Fitting a Minibinder to the Strands of a DUF2158 Domain

A surface built from β-strands poses a double chemical problem. Its exposed nonpolar side chains need to be covered by groups of matching shape, while its free backbone groups and charges need partners to replace the water that binding displaces. The target here, a DUF2158 domain-containing protein from Burkholderiales, presents such a surface, bordered by loops, to a helical minibinder of 89 residues. All structures and binding effects described here are computed predictions, and nothing has been measured.

Target sequence: MAIKLAVGDVVELKSGGPLLTVVKDRVEQGSKFVQVAWFDGAAVLKQEVLPKDSLQVKGVKPSPEGAAVPTAE

Starting binder sequence: SFWRYLSIRERMRIIRRKFKNGEISANEALQMLMALFINLMLRKEGIKVLGAEGNPREDSEELIEFLEELRKIYPQFEALYRAAKKILQ

The predicted pose of the binder on its target:
């Protein structure tokens, strides 16, 4: 089941990696994909289309309504 | 999530507090400020973002000021500081 995402949300891959920002919901692809953006280590803006199921929400506090537990440290 | 409903100013205040209190590292703060920068870029492009209330110019200036403070101590903030001044001013 895909998590609910909005433009501006901060997410990360469930497998790890940098923080990603949702820039577009890909509704035309069945609402199962989002376009995300981030800066790489050289401060170059990157964008990618990813399945919502590969993502978890990065938040200040966890909640059962779709917030992800931070994985730092 | 709770974070998406916070204004940019509120998000910056939380990041500043957590970094000052040692709850997040400098690298974690950098990641969070990079995400804020992208939110401000989206607003500048006219894209609707939750938490977009407030004055975009003032929010951009506040981000730049915070990055200026951080880059004086933590070199990892230098590239984002320069990008923010170039793109958001």
């Amino acid at each position: 089941m895909a998590i609910k995402l909005a433009v501006g949300d901060v997410v990360e891959l469930k497998s790890g990696g940098p923080l990603l920002t949702v820039v577009k919901d890909r509704v035309e692809q069945g609402s199962k994909f989002v376009q995300v953006a981030w800066f790489d280590g050289a401060a170059v803006l990157k964008q990618e289309v990813l399945p919502k199921d590969s993502l978890q929400v990065k938040g200040v506090k966890p909640s059962p309504e779709g917030a992800a537990v931070p994985t730092a440290e | 999530s709770f974070w998406r409903y916070l204004s940019i100013r509120e998000r910056m205040r939380i990041i500043r507090r957590k970094f000052k209190n040692g709850e997040i590292s400098a690298n974690e703060a950098l990641q969070m400020l990079m995400a804020l920068f992208i939110n401000l870029m989206l607003r500048k492009e006219g894209i609707k973002v939750l938490g977009a209330e407030g004055n975009p110019r003032e929010d951009s200036e506040e981000l730049i000021e915070f990055l200026e403070e951080l880059r004086k101590i933590y070199p990892q903030f230098e590239a984002l500081y320069r990008a923010a001044k170039k793109i958001l001013q």

At the start, binder helix 2 lies across the strands. Its I38 rests on target T21, A37, W38, F39 and L45, with Q31 reaching the target loop at P18 and L19, and L42 covering target V23. Binder L80, from helix 4, also meets target F39. Every substitution below is in the binder, and each mutant is made from and compared with the template, the best design so far.

The first mutant, W3→E with Q31→N and Q76→E, ranks lower. In the template, loop residue W3 lies against target V60, and Q31 hydrogen-bonds to the backbone of target L19, while Q76 in helix 4 has no lasting contact. The mutant has no reliable pose to inspect. Trading an aromatic ring for a carboxylate beside a valine may be costly, but the substitutions cannot be judged separately.

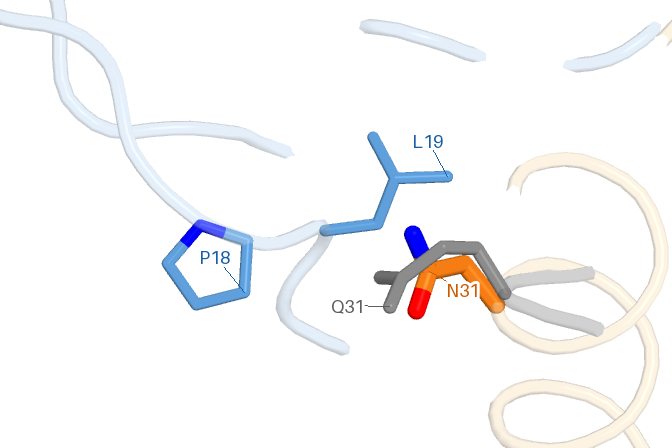
Q31→N near target P18 and L19, with the old side chain gray, the new one orange and target residues blue. Each close-up shows one of several predicted models, with close polar atoms joined by dashes; a bond that most other predictions lack is treated as absent in the text.

M32→D with A83→V is predicted to improve binding. Position 32 in helix 2 only grazes target L19, before and after, while the larger V83 in helix 4 begins to brush target F39 and A43. The binder shifts, and its K18 leaves target V60. A little extra nonpolar cover may help, though these faint contacts explain little. The pair becomes part of the template.

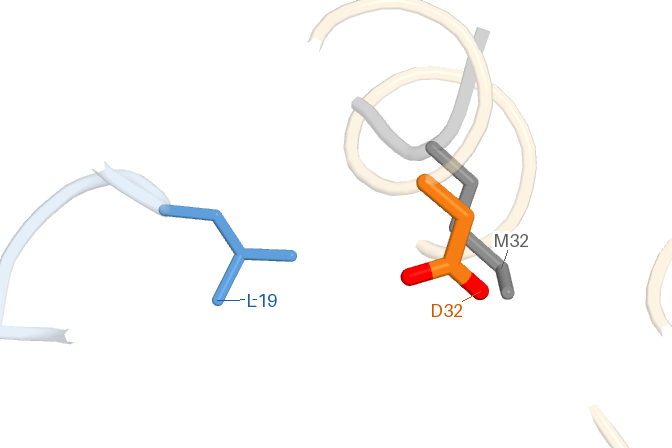
M32→D beside target L19.

With Q31→E and I38→V, the modelled interaction gets much weaker, and no dependable pose emerges. Glutamate lacks the amide hydrogens with which Q31 can donate a bond to the backbone of target L19. Valine is a carbon shorter than isoleucine and may underfill the patch around target A37, F39 and L45. Either loss, or both, could be responsible.

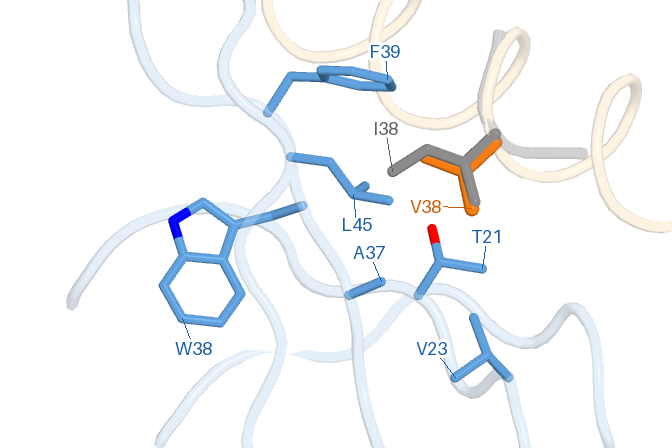
I38→V among target T21, V23, A37, W38, F39 and L45.

E53→P alone ranks higher and is carried forward. Neither residue makes a persistent contact with the target from this binder loop, so the interface offers no explanation. Proline restricts backbone rotation and might hold the loop in a useful shape.

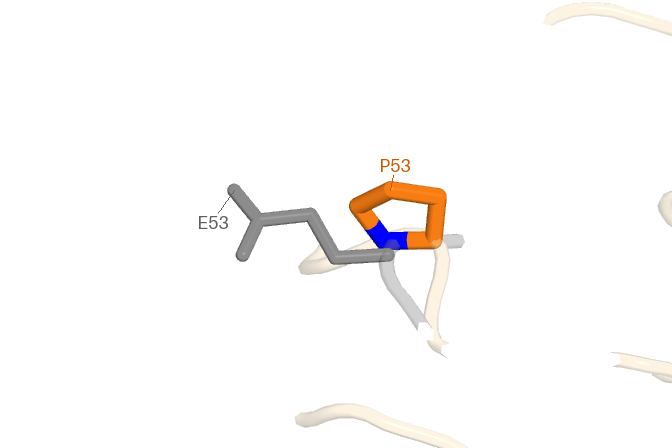
E53→P, with no target residue near enough to show.

The combination F2→L, M34→G, L50→I and I73→K is predicted to stabilize the complex. Binder L50 rested only on target A6. I50 extends that contact to target G8 and D9, and its backbone forms a hydrogen bond with that of target V7. Isoleucine favors an extended backbone, which may suit this pairing. Meanwhile G34 gives up most of the methionine's contact with target F39, binder N39 no longer presses against target G8, and positions 2 and 73 make no regular contact. Position 50 is a plausible but unproven source of the gain, and all four substitutions enter the template.

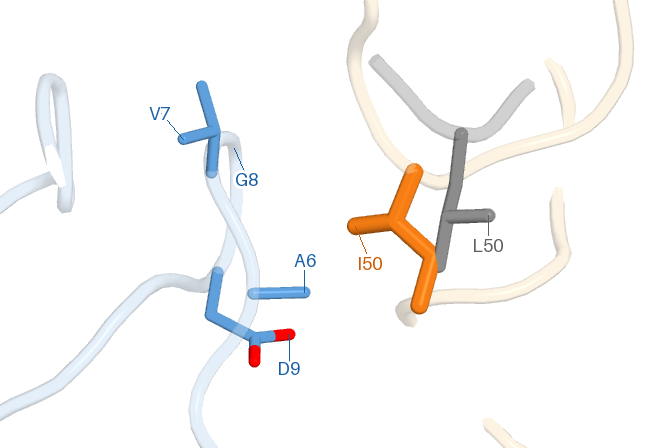
L50→I alongside target A6, V7, G8 and D9.

R57→K leaves predicted binding essentially unchanged. This helix 3 position keeps its positive charge and engages the target in neither form. The template retains arginine.

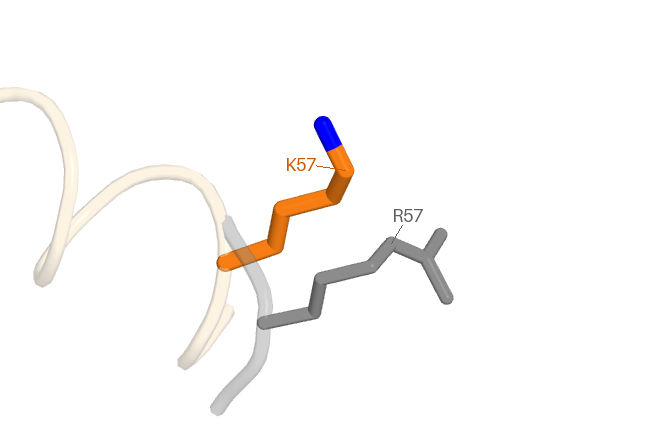
R57→K, with no target residue in drawing range.

Predicted binding is reduced for the mutant carrying K18→R, F37→W and K48→P. In helix 1, R18 lacks the template lysine's close approach to the like charge of target K61, and loop position 48 still just grazes target V7. The clearer change is in helix 2, where W37 lies on target L45 instead of F39, and neighboring I38 also loses F39. Binder W3 gains target V10 and V60, and binder A79 gains target A43, but these apparently do not compensate. The bulkier ring may disturb the fit around target F39.

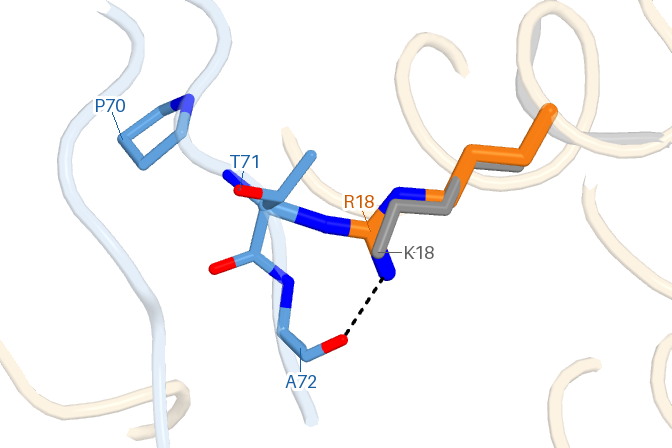
K18→R with target P70, T71 and A72, the old binder overlaid on the new pose.

I14→N, Q31→S, L42→A and L80→F together rank far lower. The model cannot place this mutant with confidence. In the template, I14 of helix 1 touches target P70, Q31 bonds to target L19, L42 covers target V23, and L80 sits on target F39 and A43. The first three replacements remove nonpolar surface or reach, and the fourth adds a rigid ring. The damage cannot be assigned to any one of them.

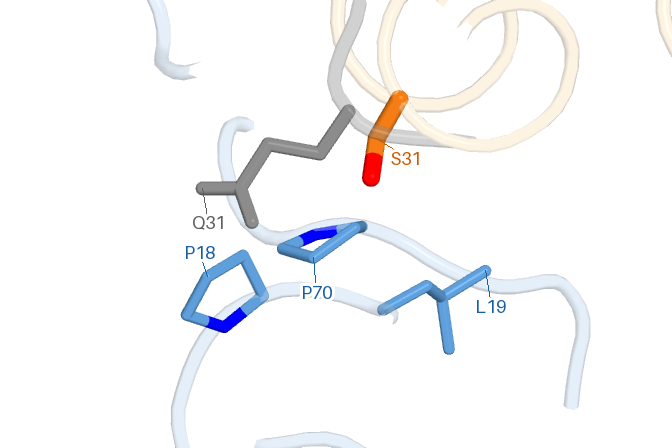
Q31→S near target P18, L19 and P70.

Q31→N paired with I38→L is predicted to impair binding. N31 keeps the contacts with target P18 and L19, including the backbone hydrogen bond, so the shorter amide can serve here. L38 still meets target T21, A37, W38 and F39 but misses L45. The pose moves, bringing binder W3 onto target V10 and binder M41 onto target F39. Since leucine and isoleucine are isomers, the lost contact suggests that the position of the branch matters, although N31 may share the cost.

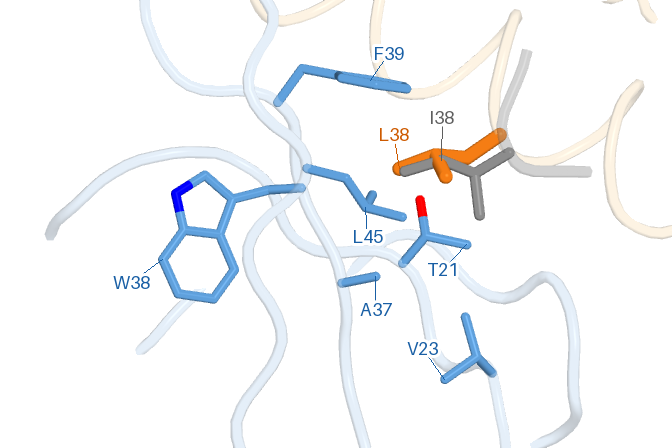
I38→L against target T21, V23, A37, W38, F39 and L45.

K86→R ranks about level with the template and is not adopted. Both side chains are positive, and neither settles on the target from this part of helix 4.

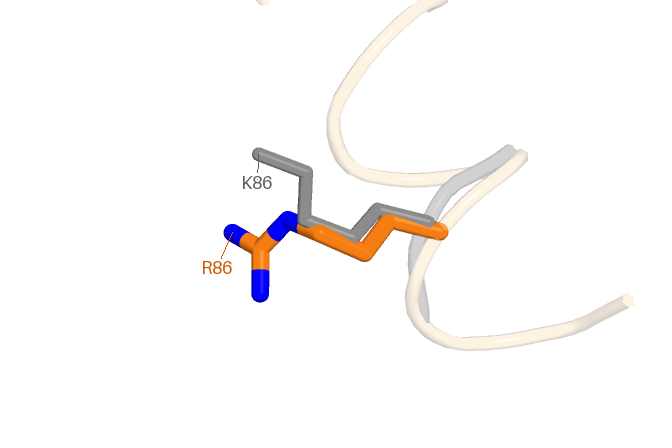
K86→R, with no target residue close enough to appear.

The modelled interaction gets weaker with E23→D, K48→Y, V49→I and L80→Y. Y80 preserves the contacts with target F39 and A43 and adds hydrogen bonds to the backbone of target F39 and D40, while binder M41 also gains F39. The binder loop fares worse. I49 only skims target V7 and G8, where V49 sat firmly on V7, and I50 loses target A6, G8 and its backbone bond to V7. Position 48 remains marginal, and position 23 makes no contact. The loosened loop probably outweighs the new bonds, so tyrosine at 80 need not itself be harmful.

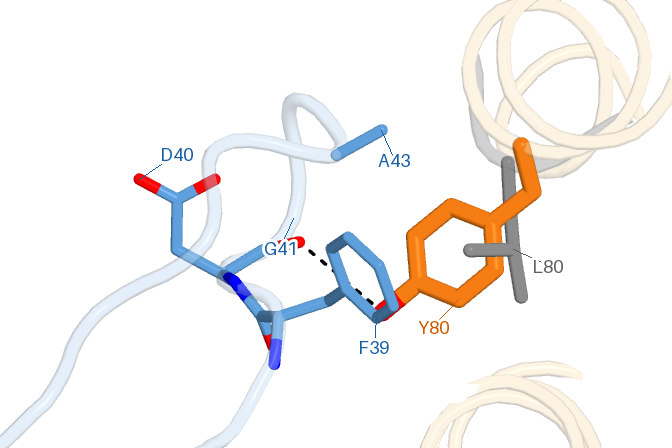
L80→Y beside target F39, D40, G41 and A43.

A mutant bearing I14→F, F37→Y, I50→V and A79→R is predicted to destabilize the complex greatly. Locally, little looks amiss. V50 keeps the isoleucine's contacts, Y37 stays on target F39, F14 exchanges target P70 for V60, and R79 in helix 4 lies on target A43 and V44, where alanine hardly reached A42 and A43. However, the binder shifts. Its W3 gains target V10, but its A35 loses that residue, and its N39 loses a hydrogen bond to the backbone of target G8. The larger side chains may push helix 2 out of position.

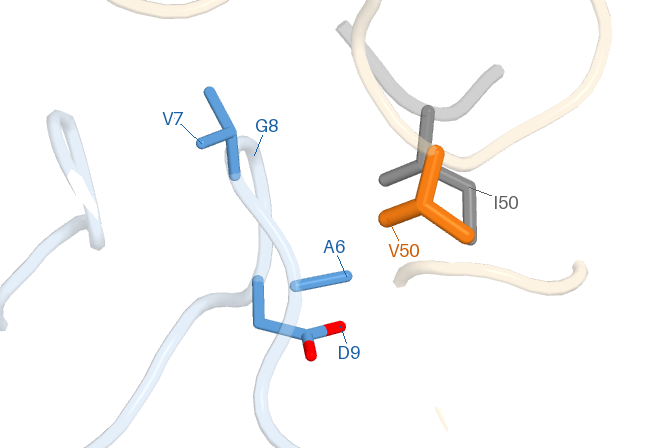
I50→V alongside target A6, V7, G8 and D9.

For R11→S with L80→I, predicted binding is sharply reduced. S11 in helix 1 gives up a glancing contact with target G8, and I80 keeps target F39 but loses A43. Again, binder A35 parts from target V10 and binder N39 loses its bond to target G8. Either substitution might unseat helix 2 indirectly.

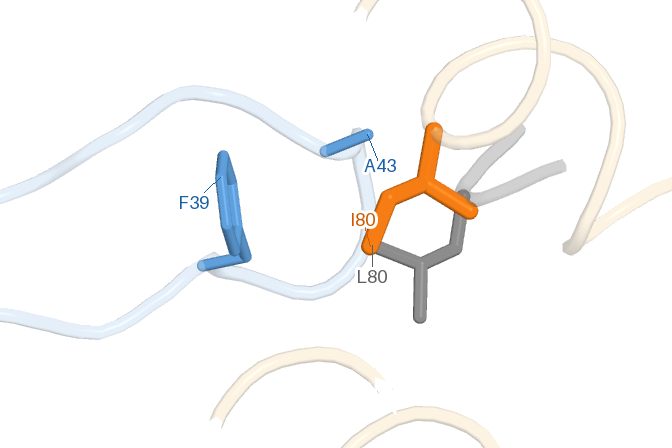
L80→I next to target F39 and A43.

R4→K on its own ranks lower. In the binder's N-terminal loop, arginine forms both a salt bridge with target D9 and a hydrogen bond to the backbone of target K4. Lysine keeps only the salt bridge, and as the pose shifts, binder A35 loses target V10. Charge alone is evidently insufficient. The broad guanidinium group probably serves both partners in a way that a single amino group cannot.

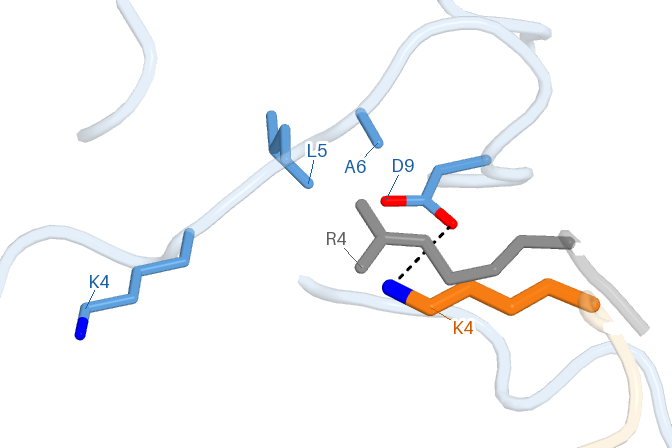
R4→K near target K4, L5, A6 and D9.

K18→D, P56→L and K86→R are jointly predicted to improve binding, and the mutant becomes the template. None of the new side chains holds a contact with the target. D18 removes a positive charge near target K61, and L56 may make helix 3 more regular, while K86→R made no difference alone. Elsewhere, binder L2, W3 and M41 gain target I3, V10 and F39, respectively, although binder N39 loses its bond to target G8. Relief of repulsion is a reasonable but unconfirmed explanation.

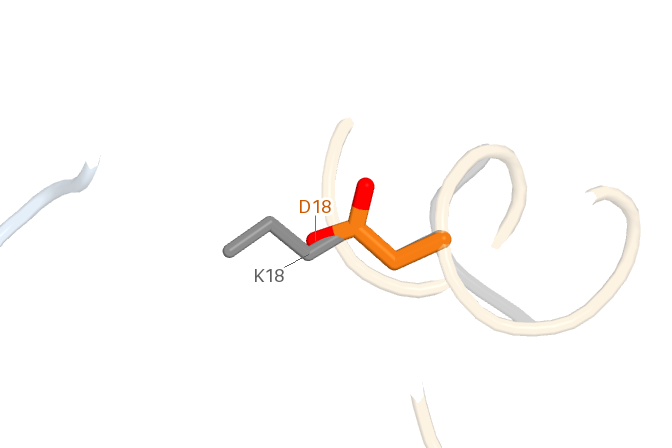
K18→D with the old binder overlaid on the new pose and no target residue near enough to draw.

L42→R with V49→A makes the modelled interaction far weaker and leaves no trustworthy pose. In the template, L42 covers target V23 and V49 covers target V7. Arginine brings a charge to one nonpolar contact and alanine shrinks the other, so both could contribute.

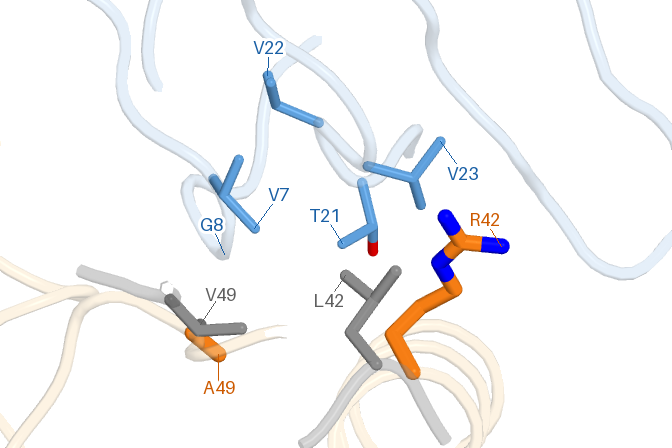
L42→R and V49→A with target V7, G8, T21, V22 and V23.

The best design overall is therefore the template carrying F2→L, K18→D, M32→D, M34→G, L50→I, E53→P, P56→L, I73→K, A83→V and K86→R. It ranks far higher than the start, and its interface is predicted with confidence. In this model, binder D32 forms a salt bridge with target K58, and binder S1, W3 and L6 gather around target V60.

Final binder sequence: SLWRYLSIRERMRIIRRDFKNGEISANEALQDLGALFINLMLRKEGIKVIGAPGNLREDSEELIEFLEELRKKYPQFEALYRVAKRILQ

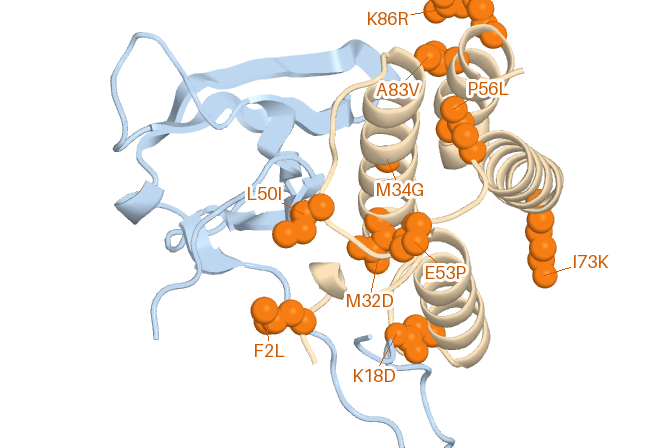
The final complex, with the target pale blue, the binder pale orange and side chains that differ from the start as orange spheres.

For this target, the predictions favor a closely fitted nonpolar center. Binder position 38 suits isoleucine, which spans target T21, A37, W38, F39 and L45. Binder F37, M41 and L80 surround target F39, while a small A35 meets target V10, and the aliphatic L42 and V49 cover target V23 and V7. At the rim, they favor arginine at binder position 4 for target D9 and the K4 backbone, an amide at 31 for the target L19 backbone, and a branched nonpolar residue at 50 whose backbone pairs with target V7.

The predictions argue against lysine at binder position 4 and, less directly, against shrinking, reshaping or charging the central nonpolar side chains, or leaving a positive charge beside target K61. Most of these preferences rest on combined substitutions and remain inferences. Added contacts also appear in mutants that rank lower, so a new one is best judged by whether helix 2 and the loop at 49 and 50 stay seated.